# Side-chain choices in a minibinder for a DUF1488 protein

Our target is a DUF1488 domain-containing protein from Hyphomicrobiales.

The target sequence: MSLSFPNRSRSYDASTNRIRFIGHDGMFEVPFLVDADVFPGASTEAAYLAAFDAGRDVIQRAAAKAYGYTRRRLYILTASDFR

The starting minibinder: MSELERKIEEILRRKERGIELKKKMAKEGYDKAFIRALVMALYADVVEALAKGASKEEKRRIRREAKRLLKKELKDYVPDDIDEYLSVDEEEDQ

A model of the two together, with the target as the first chain:
């Protein structure tokens, strides 16, 4: 089974300081989070979302890698996931 | 537009630590595409701070000057298509 990202929506959650996006494993939605701290120097929702959009491919690759290595109830990507 | 350039320089000075961190991450072997996304975040902050209430011509000048100044510090990490990721520019074809 492979993870895909046909749903291109994403949103910033100020209460947790994370960006949410959705992957698909077949029919099942798989929620992902990215800590906004992976974008040091940014401080606004617009900046975080622009960075997400510009880095969408690399973020999706990191998400797929995390999903393929272990099953978790919640996937939160941090800066170390991009090394 | 020397006043606009001065404003952009002031904002970039305040973000100096973020610029130096991105140089450090490049040295530490982070994915180049990821570092470019981080530069996008910095650029978007600069553009948004200056574009509030700005005309289309002023927004274009803000983007041009911000890119020029960022390229001075982060040359290879400022993608030529950086403006395609700004929501404020999604309406340029109207």
């Amino acid at each position: 089974m492979s993870l895909s990202f046909p749903n291109r929506s994403r949103s910033y959650d100020a209460s947790t300081n994370r960006i949410r996006f959705i992957g698909h494993d077949g029919m099942f939605e798989v929620p992902f989070l990215v800590d906004a701290d992976v974008f040091p120097g940014a401080s606004t929702e617009a900046a975080y979302l622009a960075a997400f959009d510009a880095g969408r491919d690399v973020i999706q690759r990191a998400a797929a890698k995390a999903y393929g290595y272990t099953r978790r109830r919640l996937y939160i990507l941090t800066a170390s996931d991009f090394r | 537009m020397s006043e606009l350039e001065r404003k952009i320089e002031e904002i970039l000075r305040r973000k100096e630590r973020g610029i130096e961190l991105k140089k450090k991450m490049a040295k530490e072997g982070y994915d180049k595409a990821f570092i470019r996304a981080l530069v996008m975040a910095l650029y978007a902050d600069v553009v948004e701070a200056l574009a509030k209430g700005a005309s289309k011509e002023e927004k274009r000048r803000i983007r041009r000057e911000a890119k020029r100044l960022l390229k001075k510090e982060l040359k290879d990490y400022v993608p030529d298509d950086i403006d395609e990721y700004l929501s404020v520019d999604e309406e340029e074809d109207q």

Every structure and every effect on binding here comes from a computer model's assessment of the complex, not from measurement.

## Along the binder's second helix

We begin with Leu38Val/Ala41Met, both in the binder's helix 2. With these changes, binding is expected to decrease relative to the starting design, our baseline. Originally, Leu38 rests against the target's Phe39 and Pro40, and Ala41 against its Ala47. The variant cannot be placed reliably on the target, so we have no new contacts to inspect. Shortening one side chain or enlarging the other could be responsible, and we keep neither change.

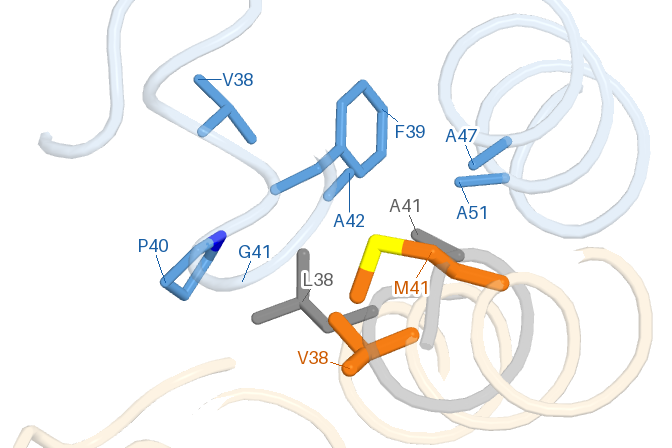
Leu38Val/Ala41Met near the target's Phe39, Pro40 and Ala47, with old side chains in gray, new ones in orange and target residues in blue. Dashes in these pictures mark polar contacts in a single prediction; some don't hold up in repeat predictions, and the text doesn't count them.

Next comes Ala44Val, further along that helix. Carrying it, the binder is predicted to bind about as well as the baseline. Alanine touches the target's Ala47, and valine reaches Ala46 and Ala50 too. There seems to be room for the extra methyl groups but little reward for them, so alanine stays.

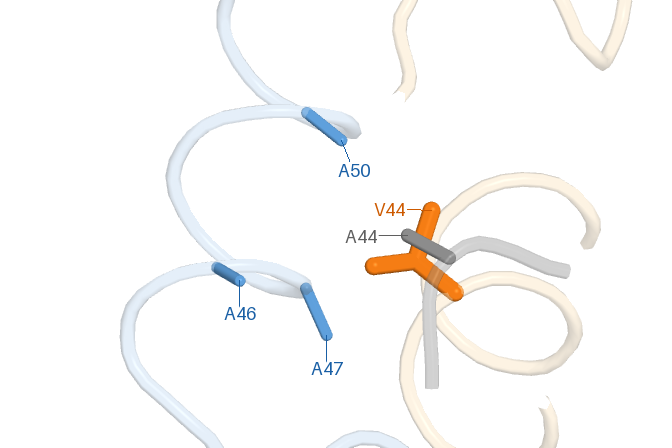
Ala44Val beside the target's Ala46, Ala47 and Ala50.

Now take Ala41Gly. This variant's predicted affinity rises sharply, and it becomes the baseline. Where alanine pressed against the target's Ala47, glycine only grazes the target's Gly41, Ala42, Ala47 and Ala51. The binder's Asp45 also loses a hydrogen bond to the target's Thr44, so the contacts alone don't explain the gain. One plausible reading is that the helix passes so close to the target here that even a methyl group gets in the way.

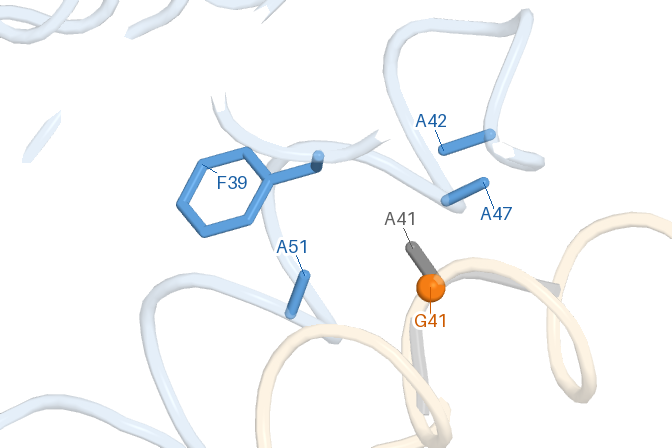
Ala41Gly among the target's Phe39, Ala42, Ala47 and Ala51.

Next door we have Met40Val, which, compared with the baseline, is predicted to enhance affinity. Methionine lies across the target's Ala50, Ala51 and Ala54. Valine keeps Ala50 and Ala54, and the binder's Ala37 now meets that same Ala54. A surface of alanines offers little depth for a long, flexible side chain, so a compact one may let the helices sit together more neatly. We carry Val40 forward.

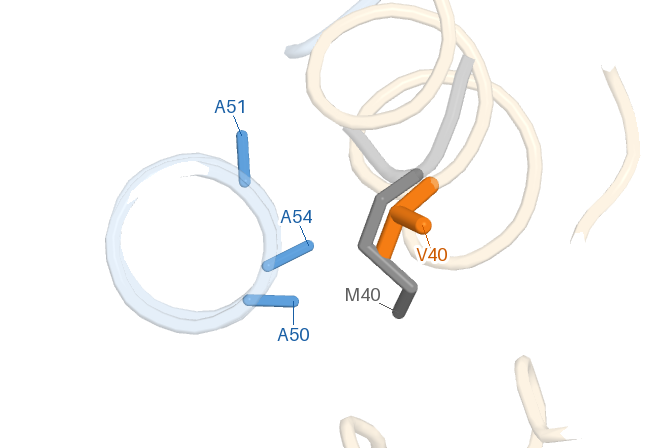
Met40Val opposite the target's Ala50, Ala51 and Ala54.

The next round pairs Leu38Lys/Glu48Lys. Judged against the baseline, this variant's modelled hold on the target is far looser. Leu38 had covered the target's Phe39 and Pro40, while Glu48 had touched and hydrogen-bonded to its Thr44. No dependable arrangement of the new complex emerges. Putting a charge against a nonpolar patch could be costly, as could reversing the charge beside the threonine, but we cannot separate the two. Both are dropped.

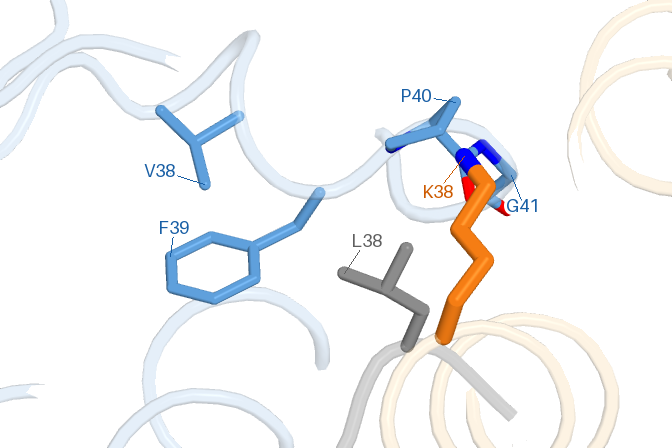
Leu38Lys, with the variant laid onto the earlier design's pose, near the target's Val38, Phe39, Pro40 and Gly41.

Ala44Val then returns, this time alongside the binder's Val40 and Gly41. Binding is expected to stay level with the baseline. Valine again extends the contact from the target's Ala47 to its Ala46 and Ala50, and the binder's Lys15 now leans on the target's Gly41. In both backgrounds, then, touching more of the target brings no clear benefit, and we stay with alanine.

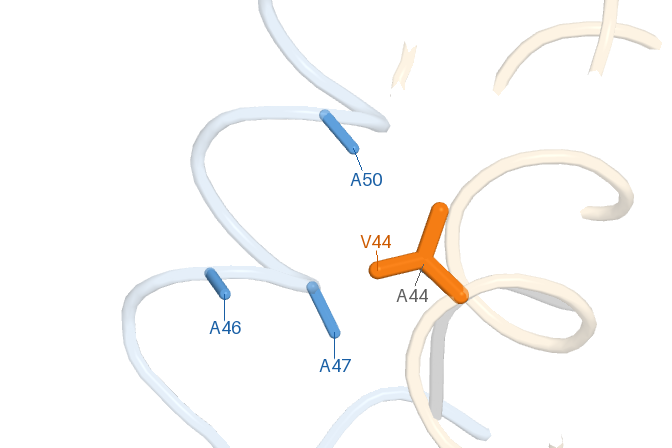
Ala44Val with the target's Ala46, Ala47 and Ala50.

Earlier in the helix is Ala37Ile. With this change, the design is predicted to be a much weaker binder than the baseline. Alanine touches the target's Ala54, whereas isoleucine reaches its Phe39, Ala51, Gly55, Val58 and Ile59. Meanwhile, the binder's Asp31 loses contact with the target's Val58, and its Glu48 loses the hydrogen bond to the target's Thr44. Losses on both sides suggest that the branched side chain acts as a wedge between the proteins. Ala37 remains.

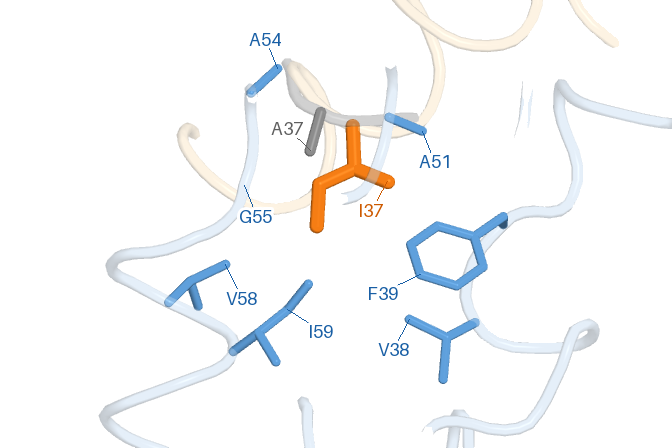
Ala37Ile amid the target's Phe39, Ala51, Ala54, Gly55, Val58 and Ile59.

## The flanking helices and the approach to helix 2

Lys22Ile/Val88Leu takes us to the binder's helices 1 and 4. The variant's computed affinity increases, and both changes enter the baseline. Lys22 had hydrogen-bonded to the backbone of the target's Pro40; isoleucine instead lies against that proline, whose ring suits a nonpolar partner. Position 88 makes no lasting target contact with either side chain. Elsewhere, the binder's Asp31 gains a backbone-to-backbone hydrogen bond with the target's Phe82. It is tempting to credit Ile22, but Leu88 could act through the binder's own fold, and neither is tested alone.

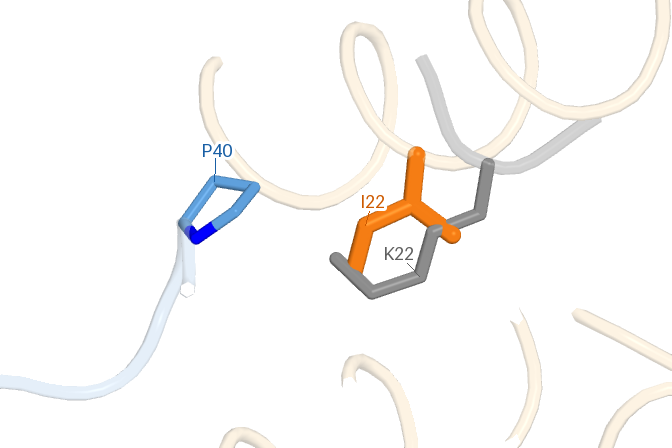
Lys22Ile beside the target's Pro40.

Now consider Phe34Ser, early in helix 2. Compared with the baseline, it is predicted to reduce affinity greatly. The phenylalanine ring sits against the target's Val38, Val58 and Phe82, while serine merely brushes Val58. The binder's Ile22, Tyr30 and Asp31 also lose their packing against the target's Pro40, Phe82 and Val58, respectively. Its Asp45 gains hydrogen bonds to the target's Thr44, but these apparently cannot make up for uncovering a hydrophobic cluster. We keep phenylalanine.

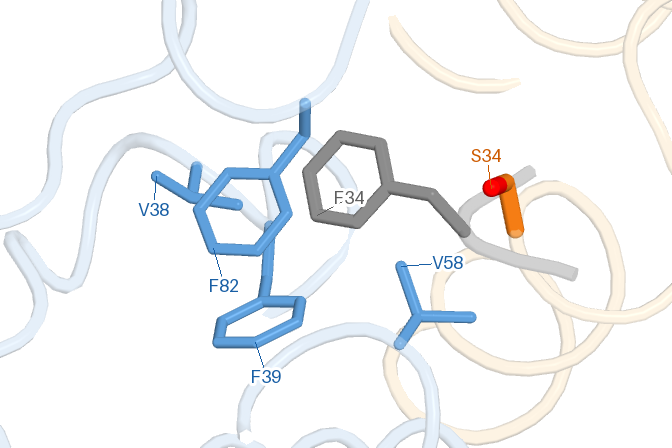
Phe34Ser facing the target's Val38, Phe39, Val58 and Phe82.

Tyr30Arg/Val40Leu changes both helix 2 and the loop leading into it. Its predicted grip is much looser than the baseline's. Tyr30 lies against the target's Phe82 and Arg83 and hydrogen-bonds to the latter. Arginine still touches Arg83 and bonds to its backbone, but gives up Phe82 and brings like charges together. Leu40 meets the target's Ala50 and Ala54, as valine did, though with more bulk.

Elsewhere, the binder's Asp45 gains hydrogen bonds to the target's Thr44, but its Asp31 loses the backbone bond, and its Ile22 and Tyr85 part from the target's Pro40 and Asp53. Either change might be responsible, and neither is kept.

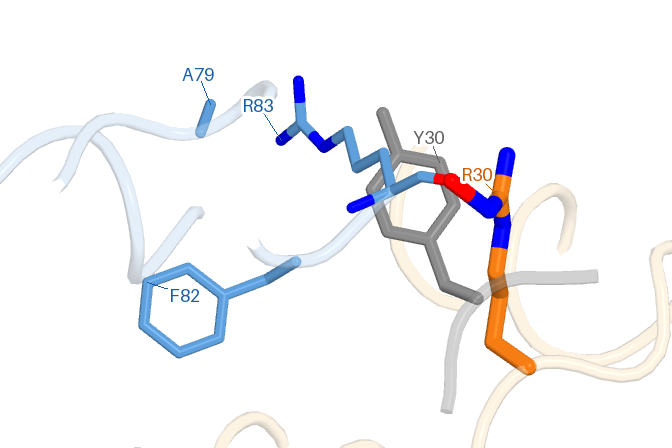
Tyr30Arg near the target's Ala79, Phe82 and Arg83.

With Ala33Tyr, near the beginning of helix 2, binding is expected to remain about where the baseline has it. Alanine sits against the target's Val58, and the much larger tyrosine only skims it. The ring probably points away from the interface, where it neither helps nor obstructs. The baseline is unchanged.

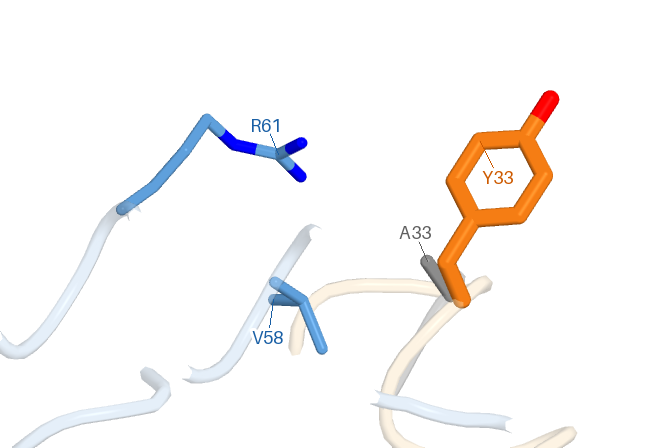
Ala33Tyr alongside the target's Val58 and Arg61.

## Polar edges and hydrophobic patches

Toward the other end of helix 2 comes Glu48Arg. Carrying it, the design is predicted to be much the same binder as the baseline. Glutamate touches and hydrogen-bonds to the target's Thr44; arginine rests on its Ala46 instead, while the binder's Asp45 picks up a bond to that threonine. This exchange may explain why a charge reversal is tolerated. We retain Glu48.

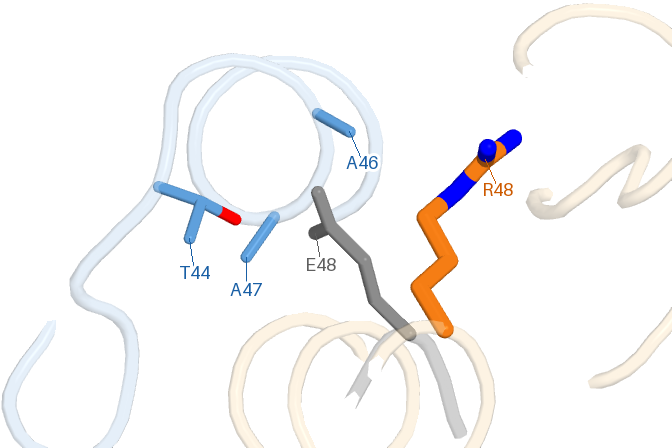
Glu48Arg near the target's Thr44, Ala46 and Ala47.

Back in helix 1, we have Leu21Val, and the variant's computed affinity is maintained. Both side chains reach the target's Pro40, so a smaller nonpolar residue seems sufficient for this contact. With no clear gain, leucine stays.

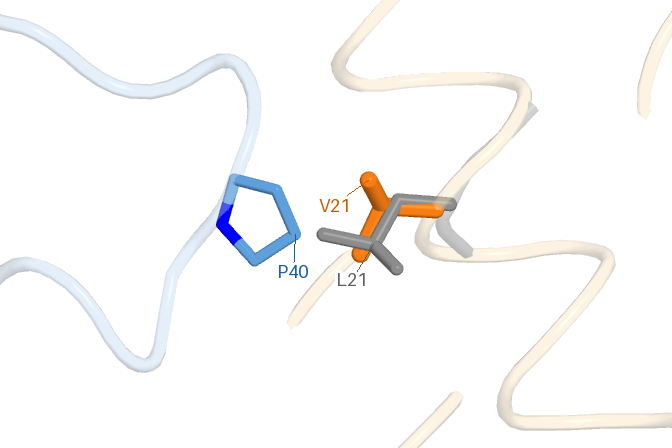
Leu21Val next to the target's Pro40.

The next round combines Tyr30Trp/Leu38Tyr, in the loop and helix 2. The pair is predicted to lower affinity steeply from the baseline. Tryptophan keeps contact with the target's Phe82 and Arg83 but lacks tyrosine's hydrogen bond to Arg83. At binder position 38, tyrosine keeps the target's Pro40 and loses Phe39. The binder's Leu21 and Ile22 both come away from that proline, and its Asp31 from the target's Val58, although its Tyr85 gains the target's Ala50. A larger ring at 38 may push helix 1 aside, but tryptophan could share the blame. We take neither forward.

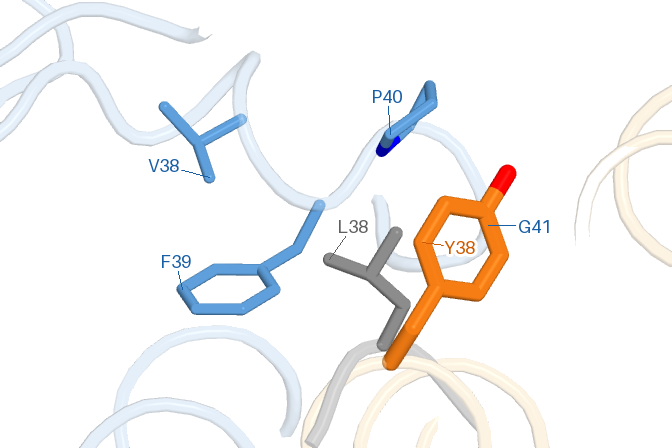
Leu38Tyr beside the target's Val38, Phe39, Pro40 and Gly41.

Turn to Tyr85Met, in helix 4. Against the baseline, its modelled hold is neither firmer nor looser. Tyrosine touches the target's Asp53 and Ala54, and methionine only Ala54. That suggests the aromatic ring and its contact with the aspartate are dispensable, though Tyr85 remains in the baseline.

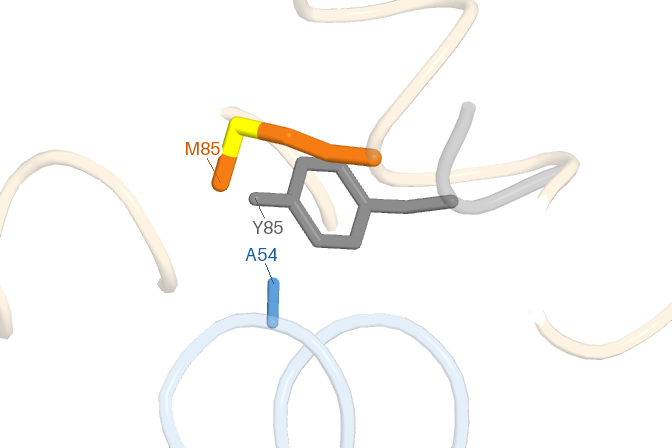
Tyr85Met by the target's Ala54, with the old binder laid onto the new pose.

With Phe34Ile/Asp89Ile, in helices 2 and 4, binding is expected to stay level with the baseline. Ile34 keeps the target's Val58 and Phe82 but loses its Val38, which the binder's Leu38 now touches. The binder's Ile22 slips off the target's Pro40, and position 89 has no persistent target contact before or after. Set beside the serine result, this suggests that hydrophobic bulk at 34 matters more than an aromatic ring, although Asp89Ile could mask a cost. The baseline stands.

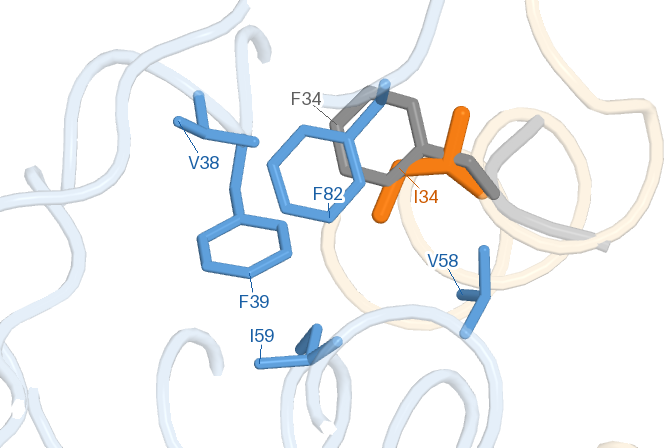
Phe34Ile among the target's Val38, Phe39, Val58, Ile59 and Phe82.

## The interface as a whole

The best-ranked design in this series carries Lys22Ile/Met40Val/Ala41Gly/Val88Leu. It is predicted to bind far better than the start, and its interface is modelled with confidence.

Its sequence: MSELERKIEEILRRKERGIELIKKMAKEGYDKAFIRALVVGLYADVVEALAKGASKEEKRRIRREAKRLLKKELKDYVPDDIDEYLSLDEEEDQ

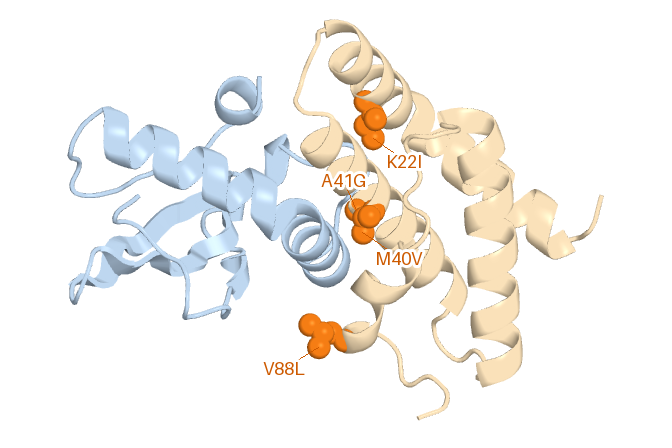
The whole final complex, with the target in pale blue, the binder in pale orange and side chains that differ from the start as orange spheres.

So what does this target want? The predictions favor small side chains where helix 2 meets the target's alanine-rich surface: glycine at binder position 41, alanine at 37 and valine at 40. Beside them, they favor a sizeable hydrophobic residue at 34, against the target's Val58 and Phe82. Leucine at 38, over the target's Phe39 and Pro40, also looks worth keeping, although every replacement came with a second change.

Around that core, the favored binder sets nonpolar residues at 21 and 22 against the target's Pro40, with Ile22 supported only in company with Leu88. Its Tyr30 meets the target's Phe82 and Arg83. Its Asp31 forms a salt bridge with the target's Arg61, and its Asp45 hydrogen-bonds to the target's Ser43, though neither aspartate is varied here. Binder positions 21, 33, 44, 48 and 85 tolerate the alternatives tried without improving.

The predictions argue against bulk at 37, even a methyl group at 41, and a small polar residue at 34. They favor a close fit that preserves the hydrophobic contacts over a side chain that simply touches more of the target.